A nanobody against the endoribonuclease YbeY

The surface of YbeY covered by this nanobody took in the strand at the start of the chain, one face of a helix, neighbouring strands and a loop. It offered hydrophobic side chains interspersed with charged ones. All structures here were modelled, and every rise or fall in binding is a prediction that was not tested by experiment.

YbeY sequence: MNQVIDLQQKIQFDIAAICSYADSLSDAIAEAAGKTFSVAFISNERMKQLNSTFRGKDAATDVLSFPFEAQPFEPESDEIGDIVISAEQAQKQAAENGLSLEGEIKQLILHGVLHLCGYDHETDDGEMNARELELRDELGI

Starting nanobody sequence: DVQLQASGGGSVQAGGSLRLSCVASQNISRLSALGWYRQVPGSQRERVALIFIGDTNYAGSVEGRFTISRDNAKNSIYLQMNNLKPEDSAVYYCRAGLGRVYWGQGTQVTVSS

Backbone model:
């Protein structure tokens, strides 16, 4: 079961629907089969802090992905990492993209999961974009 | 490299209390996520409590009974567990960081009815 954690209080959305969607991704995405991930929803303020710390940018962004790297002394784990989403940025982008907030969140989670699975659209030859579009079609998002 | 040492587990009767401690080998004040997780054999490791920057979150099964806290001067994370139930029996792990994630070695909590 994938964990979804809401750590902000400004933006309302159906957390139960997002939990169900996150679990469906483990079945739909071959690269994530048998693996787990977490999704945390935070404020723009917290996202600015993370984005500054990890990417050196003084701004909020919509999603950050943190692939898990096991330490030598840790138990074996099926966890692949953590996804952190700014709920406020997702709301803004949903409006700009003509999507519902829930629809935008689902797309951001899918994008984050592909990053946890090792895709990197900044250094690839389009493989991530192609895979993302294929999965969005299969998932109806 | 940050190394985490968890302690404070043990056996207790239902309704009892335990306090878990997790001491880091290095300064944890800049780590964005600090938490406690637990695992029963054959199951996935589950989040129990999390400090994320300035926010806390608890699994529904422990809310109101468990309290996570930190002491930056001691590089320590704590889990106060009250009103323990047999379902709380598990190996408990502390976790720190985002991006580069560090796990403590587990400490066993056993709650007998």
């Amino acid at each position: 079961m994938n964990q979804v954690i809401d750590l902000q209080q400004k933006i309302q959305f159906d957390i139960a629907a997002i939990c169900s969607y996150a679990d469906s991704l483990s079945d739909a995405i071959a690269e994530a089969a048998g693996k787990t991930f977490s999704v945390a929803f935070i404020s723009n303020e917290r996202m600015k802090q993370l984005n500054s710390t990890f990417r050196g940018k003084d701004a909020a962004t919509d999603v950050l992905s943190f692939p898990f790297e096991a330490q030598p002394f840790e138990p074996e784990s099926d966890e692949i990492g953590d996804i952190v989403i700014s709920a406020e940025q997702a709301q803004k982008q949903a409006a700009e993209n003509g999507l519902s907030l829930e629809g935008e969140i689902k797309q951001l989670i899918l994008h984050g999961v592909l990053h946890l699975c090792g895709y990197d659209h900044e250094t690839d030859d389009g493989e991530m974009n192609a895979r993302e579009l294929e999965l969005r079609d299969e998932l109806g998002i | 490299d940050v190394q985490l040492q968890a302690s404070g587990g043990g056996s207790v009767q239902a309704g009892g209390s335990l306090r878990l401690s997790c001491v880091a080998s290095q300064n944890i004040s800049r780590l964005s996520a600090l938490g406690w997780y637990r695992q029963v054999p054959g199951s996935q490791r589950e989040r129990v409590a999390l400090i994320f920057i300035g926010d806390t979150n608890y699994a529904g099964s422990v809310e109101g009974r468990f309290t996570i806290s930190r002491d930056n001067a001691k590089n320590s994370i704590y889990l106060q567990m009250n009103n323990l139930k047999p379902e709380d029996s598990a190996v408990y792990y502390c976790r720190a960081g985002l991006g580069r994630v560090y796990w403590g070695q587990g400490t066993q909590v056993t709650v007998s009815s």

Residues are numbered sequentially along each chain, not by an antibody scheme. At the start, the nanobody's CDR2 lay across target I5 and L7 and reached R46 and L50 on the helix. CDR3 covered target F54, F66 and the loop around F68, with its R95 paired to target D82. Framework Q44 and R47 hydrogen-bonded to target M1 and Q3. Every swap was made in the nanobody, and each mutant was compared with the current lead, initially the starting design.

The first mutant combined L98P and G99K in CDR3. L98 had rested against target L50, F54, F66 and D82, while G99 grazed F66 and P67. Computed binding went down, and the mutant could not be placed reliably on YbeY. Proline restricts the backbone and lysine adds bulk and charge, so either might have disturbed the loop.

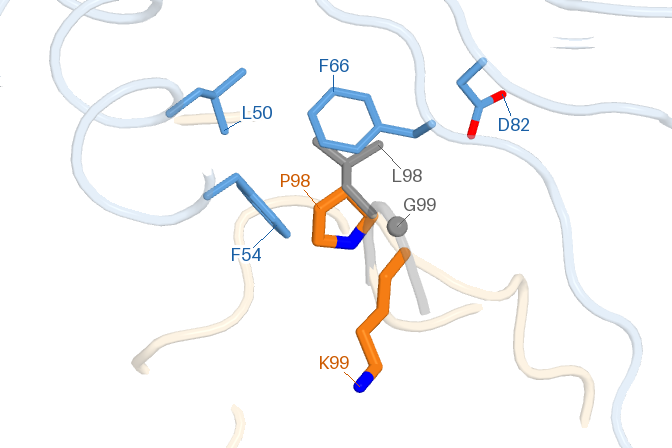
L98P and G99K, overlaid on the earlier pose near target L50, F54, F66 and D82, with old side chains gray, new ones orange and target residues blue. The close-ups each come from a single predicted structure, whose polar contacts are dashed; only those that persist from model to model count as bonds in the text.

V101W replaced the CDR3 valine that lay against target F68. This lowered computed binding and left the pose uncertain. The large indole ring may have been too much for a space that valine fitted.

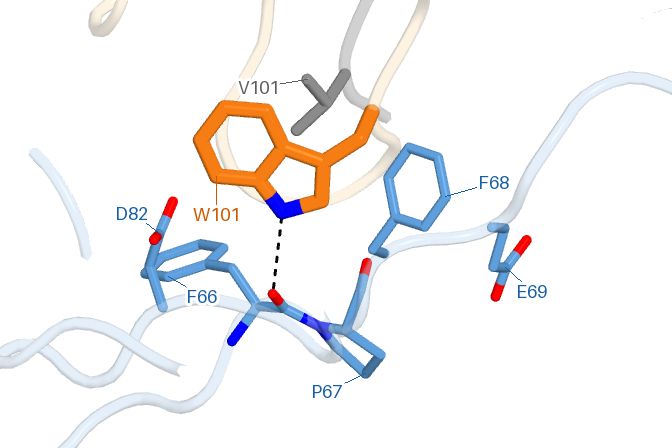
V101W beside target F66, P67, F68, E69 and D82.

F52W and L98Y came together. In CDR2, F52 had touched target L7, I42, L50 and V84, and L98 had occupied the adjoining patch at F54 and F66. Computed binding fell, with no dependable model of the complex. Both side chains grew, making crowding plausible, though neither could be blamed alone.

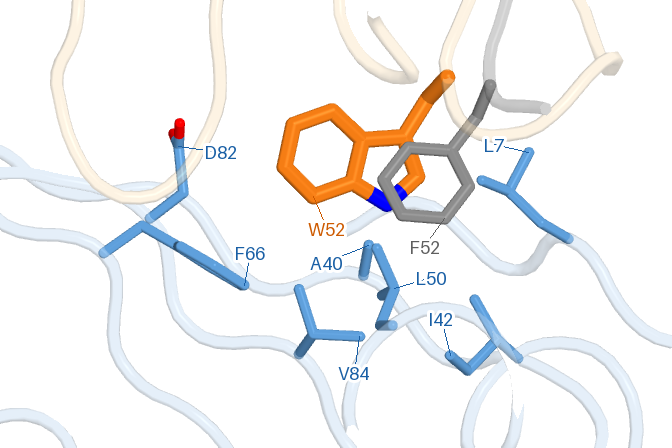
F52W among target L7, I42, L50, F66 and V84.

G54E and G99D put acids in place of glycines that had brushed target R46 and target F66 and P67, respectively. Down went computed binding, and no clear pose emerged. Glycine permits backbone shapes that other residues resist, and either loop may have relied on that freedom.

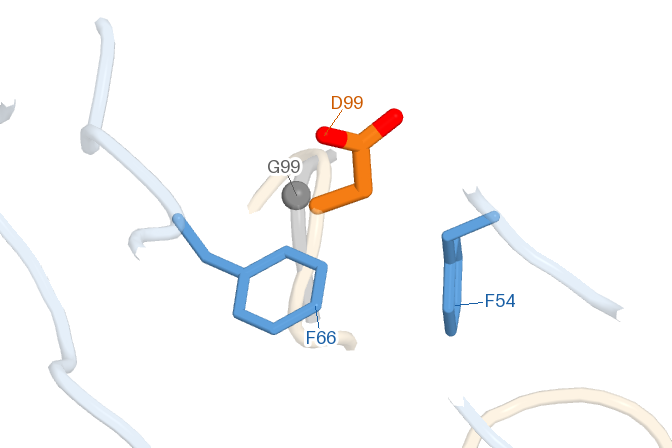
G99D near target F54 and F66.

Y102S removed a CDR3 ring that had leaned on target Q71. The mutant had lower computed binding and an unsettled position on the target. The tyrosine may have supported its own loop as well as touching YbeY.

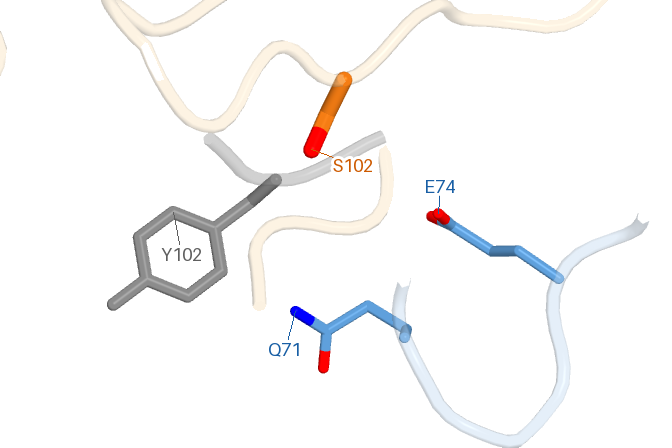
Y102S near target Q71 and E74.

G54L changed only the CDR2 glycine at the edge of target R46. Computed binding declined, again without a trustworthy pose. Since leucine is uncharged, the difficulty was probably one of space or backbone shape.

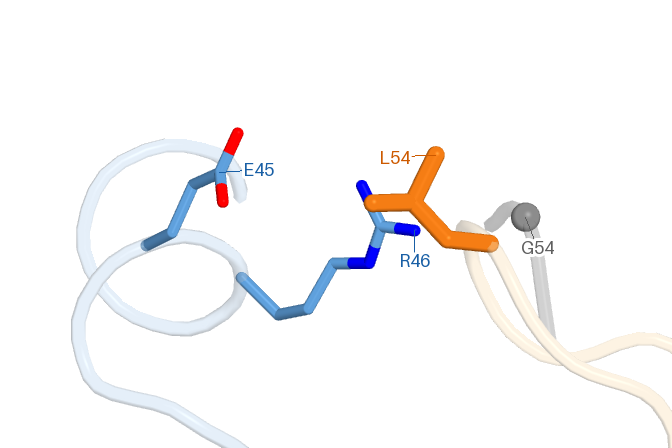
G54L, overlaid on the earlier pose, beside target E45 and R46.

T56I altered a CDR2 residue that had only skimmed target L7. Computed binding went up, and this mutant became the current lead. Isoleucine made equally little contact, but nanobody I53 now reached target Q49, while nanobody Y102 left Q71. The benefit may have been indirect, through a small adjustment of CDR2.

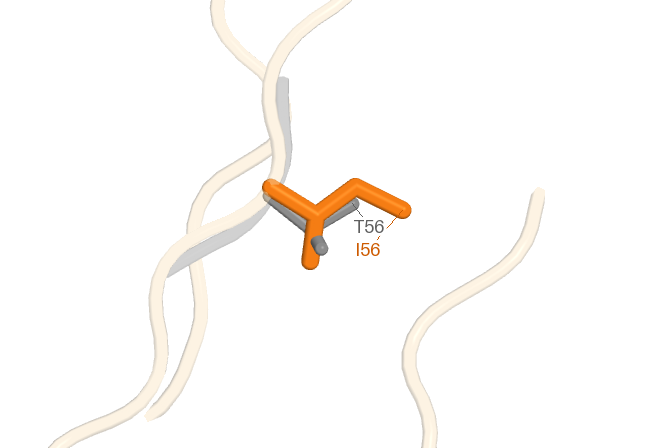
T56I, with no target residue close enough to be drawn.

The next mutant paired D55V with L98M. D55 in CDR2 had formed a salt bridge with target R46, and L98 had sat against L50, F54, F66 and D82. Computed binding dropped sharply, and the docking became unreliable. Valine could not keep the charge pair and methionine was more flexible than leucine, so there were two possible causes.

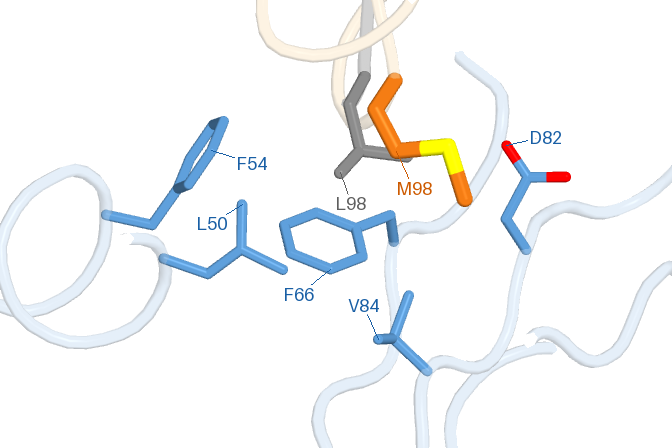
L98M, overlaid on the earlier pose, among target L50, F54, F66, D82 and V84.

I53L and L98V both kept their positions aliphatic. I53 had lain along the target helix at R46, Q49 and L50, and L98 had bridged that helix and F66. The result was a large fall in computed binding, with no convincing pose. Valine might have been too short for its patch, although the swaps were not separated here.

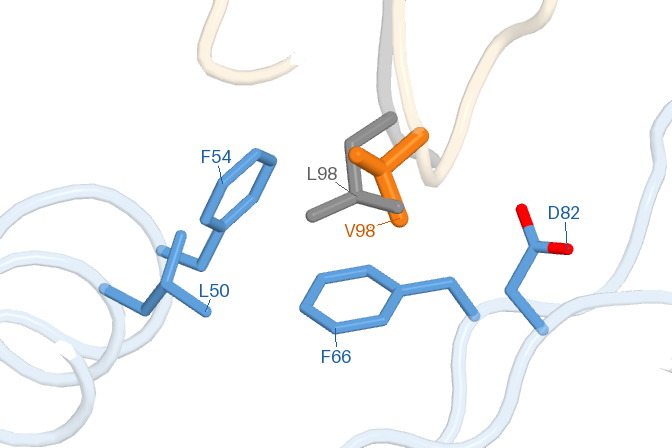
L98V, overlaid on the earlier pose, near target L50, F54, F66 and D82.

G54R put a long, basic side chain where glycine had barely met target R46. Computed binding went far down, and the complex could not be modelled with confidence. Repulsion from R46 may have contributed, but acidic, neutral and basic replacements had now all appeared in poorer mutants, which pointed to a need for glycine itself.

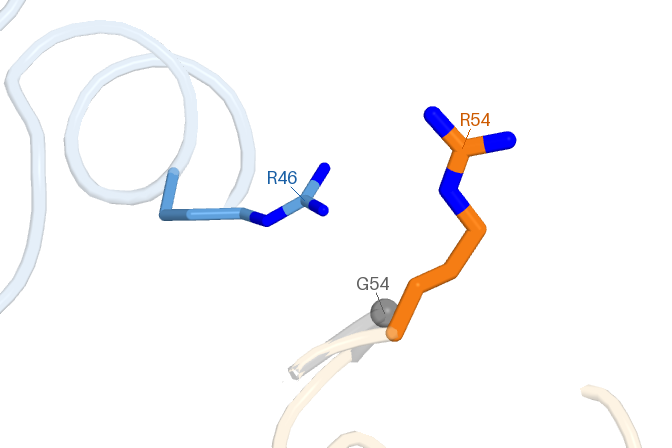
G54R, overlaid on the earlier pose, beside target R46.

L31I was combined with I53L. L31 in CDR1 had no lasting contact with YbeY, whereas I53 touched target R46, Q49 and L50. Computed binding rose, and both swaps were carried forward. L53 stayed against R46 and L50 and added a backbone hydrogen bond to R46, nanobody V101 gained one to target Q71, and I31 remained out of contact. Leucine may have seated CDR2 better, though the credit could not be divided. Its acceptance here cast suspicion on L98V in the earlier pairing.

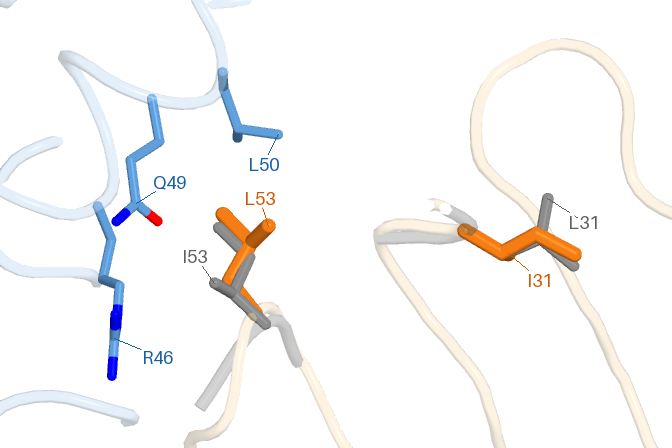
I53L and L31I, with target R46, Q49 and L50.

F52L shrank the side chain that had spanned target L7, I42, L50 and V84. Computed binding increased, making this the current lead. L52 kept only L7, but nanobody L50 now met target I5 and L53 reached Q49. Nanobody L98 lost its contact with D82, and V101 its bond to Q71. A smaller residue probably let its neighbours settle closer, a reading consistent with the poorer mutant that carried tryptophan here.

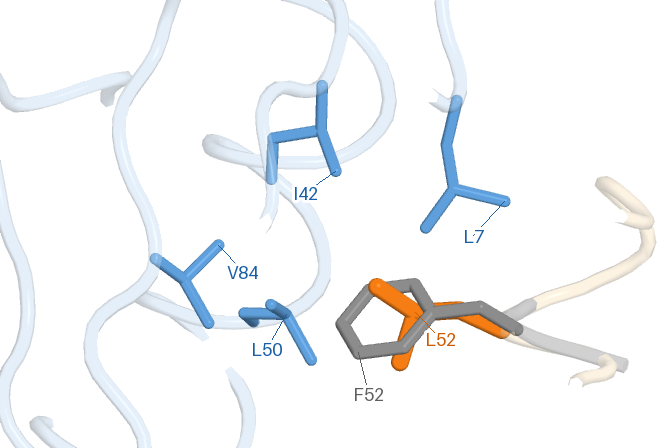
F52L near target L7, I42, L50 and V84.

N57M and R100Q followed. N57 in CDR2 had covered target I5 and L7 and hydrogen-bonded to the backbone of D6, while R100 in CDR3 formed a salt bridge with E69. Computed binding fell steeply. M57 kept the packing without the hydrogen bond, and Q100 only grazed E69 and Q71. Nanobody R47 gained polar contacts with target S38 and D82, but both it and nanobody L50 came off I5. Losing well-matched polar partners at 57 and 100 probably outweighed the gains.

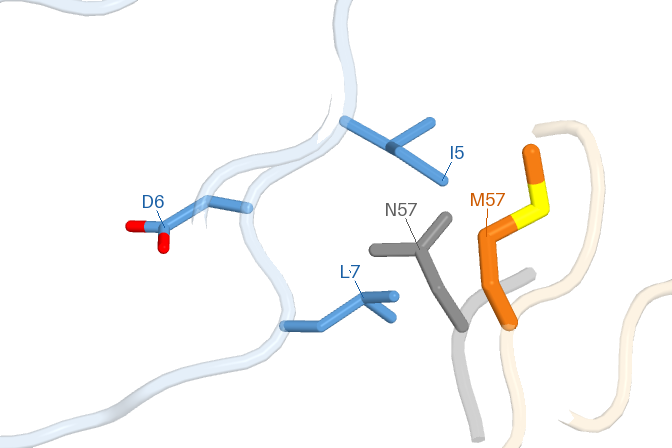
N57M over target I5, D6 and L7.

R30G, A33M and L34V changed CDR1 residues that had no steady contact with YbeY. Computed binding went up, and all three entered the current lead. The new residues also stayed clear of the target, yet nanobody L50 added a contact with target L7 and L98 regained D82. CDR1 may have helped to position the other loops, but no single swap could be credited.

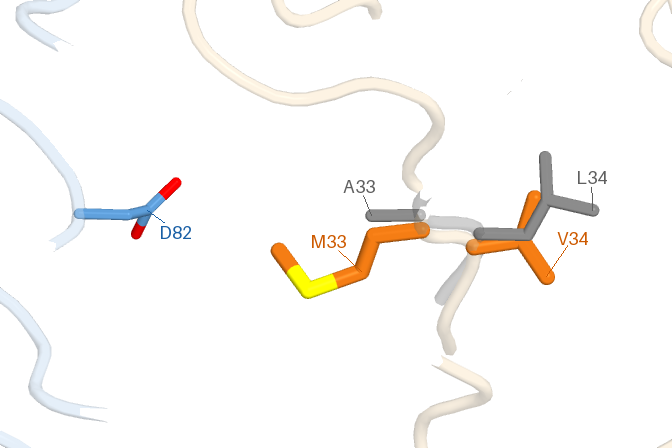
A33M and L34V, with target D82.

Another mutant carried S32F, D55G and R100D. S32 in CDR1 had lightly touched target L50 and F54, D55 had lain on L7 and paired with R46, and R100 had rested on E69 and Q71. There was a large drop in computed binding. F32 did pack against target L50, T53 and F54, but G55 gave up the salt bridge and D100 brought a negative charge close to E69. The electrostatic cost likely exceeded any benefit from the ring.

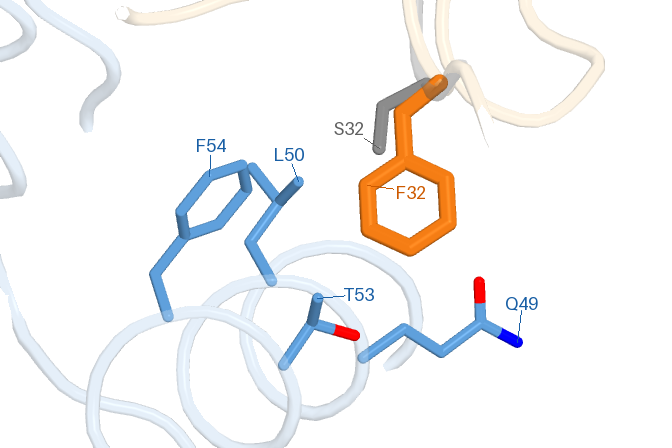
S32F against target Q49, L50, T53 and F54.

G99V replaced a glycine whose backbone was by now hydrogen-bonded to that of target E69. Computed binding sank markedly. Valine touched target F54 and F66, but the backbone bond disappeared, nanobody R100 left E69 and L98 left D82. New contacts from nanobody R45 to E74 and V101 to Q71 did not compensate. As with lysine and aspartate here, a side chain probably interfered with the close approach of CDR3.

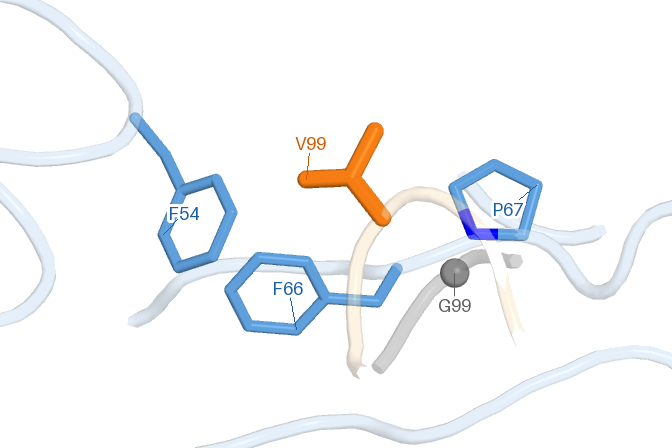
G99V near target F54, F66 and P67.

I56V, L98Y and R100Y were made together. I56 had skimmed target L7, L98 had contacted L50, F54, F66 and D82, and R100 had lain on E69 and Q71. Computed binding went down a long way. V56 and Y100 kept similar contacts, while Y98 exchanged target L50 for V84. Nanobody R95, V101 and W103 gained contacts along the target loop, but nanobody L50 lost I5 and D55 packed less against R46. The ring at 98 may have shifted the binder, though the lost charge at 100 could also have mattered.

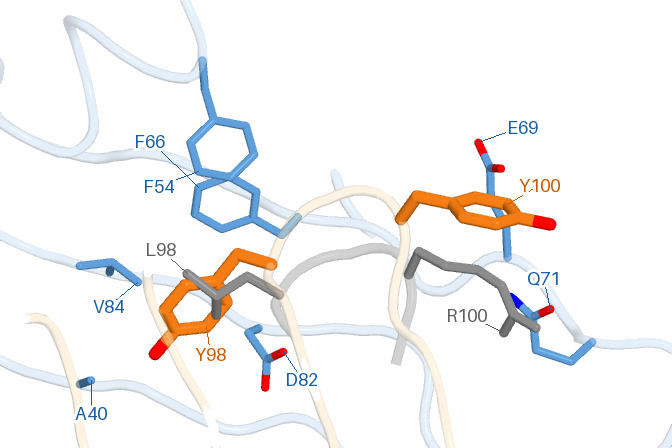
L98Y and R100Y among target F54, F66, E69, Q71, D82 and V84.

L98I, on its own, moved the branch point of the side chain lying against target L50, F54, F66 and D82. Computed binding stayed about level, and the current lead was kept. I98 held only F54 and F66, and nanobody R100 slipped off E69, while L52 picked up target L50. An aliphatic residue of leucine's size apparently sufficed.

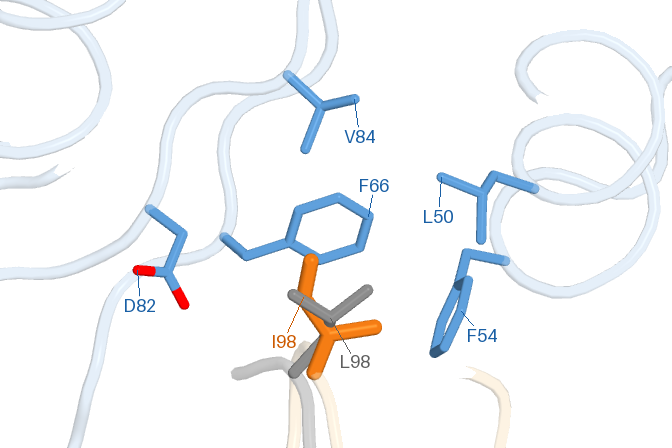
L98I among target L50, F54, F66, D82 and V84.

The best design overall therefore carried R30G, L31I, A33M, L34V, F52L, I53L and T56I. Its computed binding was far above that of the starting nanobody, and its interface was modelled with confidence.

Final nanobody sequence: DVQLQASGGGSVQAGGSLRLSCVASQNISGISMVGWYRQVPGSQRERVALILLGDINYAGSVEGRFTISRDNAKNSIYLQMNNLKPEDSAVYYCRAGLGRVYWGQGTQVTVSS

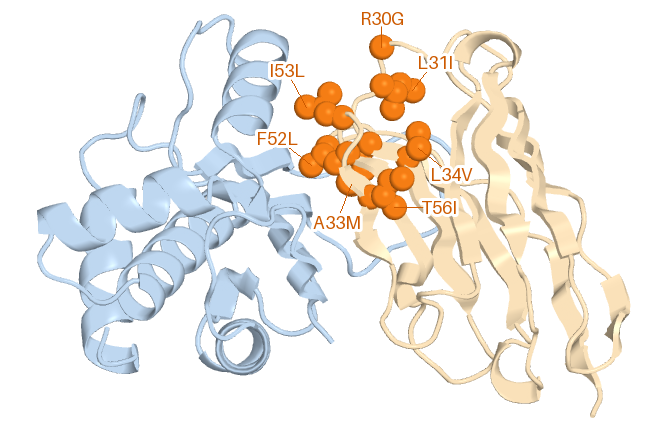
The whole final complex, with YbeY pale blue, the nanobody pale orange and side chains that differ from the start as orange spheres.

On this face of YbeY, the predictions favored medium-sized aliphatic side chains on the hydrophobic patches. Nanobody L50 and L52 covered the target's I5 and L7 patch, L53 lay along the helix, leucine or isoleucine at 98 met target F54 and F66, and V101 met F68. Isoleucine at 56 and the altered CDR1 were also favored, apparently as indirect support.

Around that core, the predictions favored keeping complementary polar groups: nanobody D55 opposite target R46, N57 at the backbone of D6 and R100 near E69, although these were only changed alongside other swaps. The final model also paired nanobody R95 with target D82 and R45 with E79, and bonded Q44 to M1, but these positions were never varied. The changes to avoid were any side chain in place of nanobody G54 or G99, tryptophan at 101, serine at 102 and, less certainly, large rings at 52 or 98 and an acid facing target E69.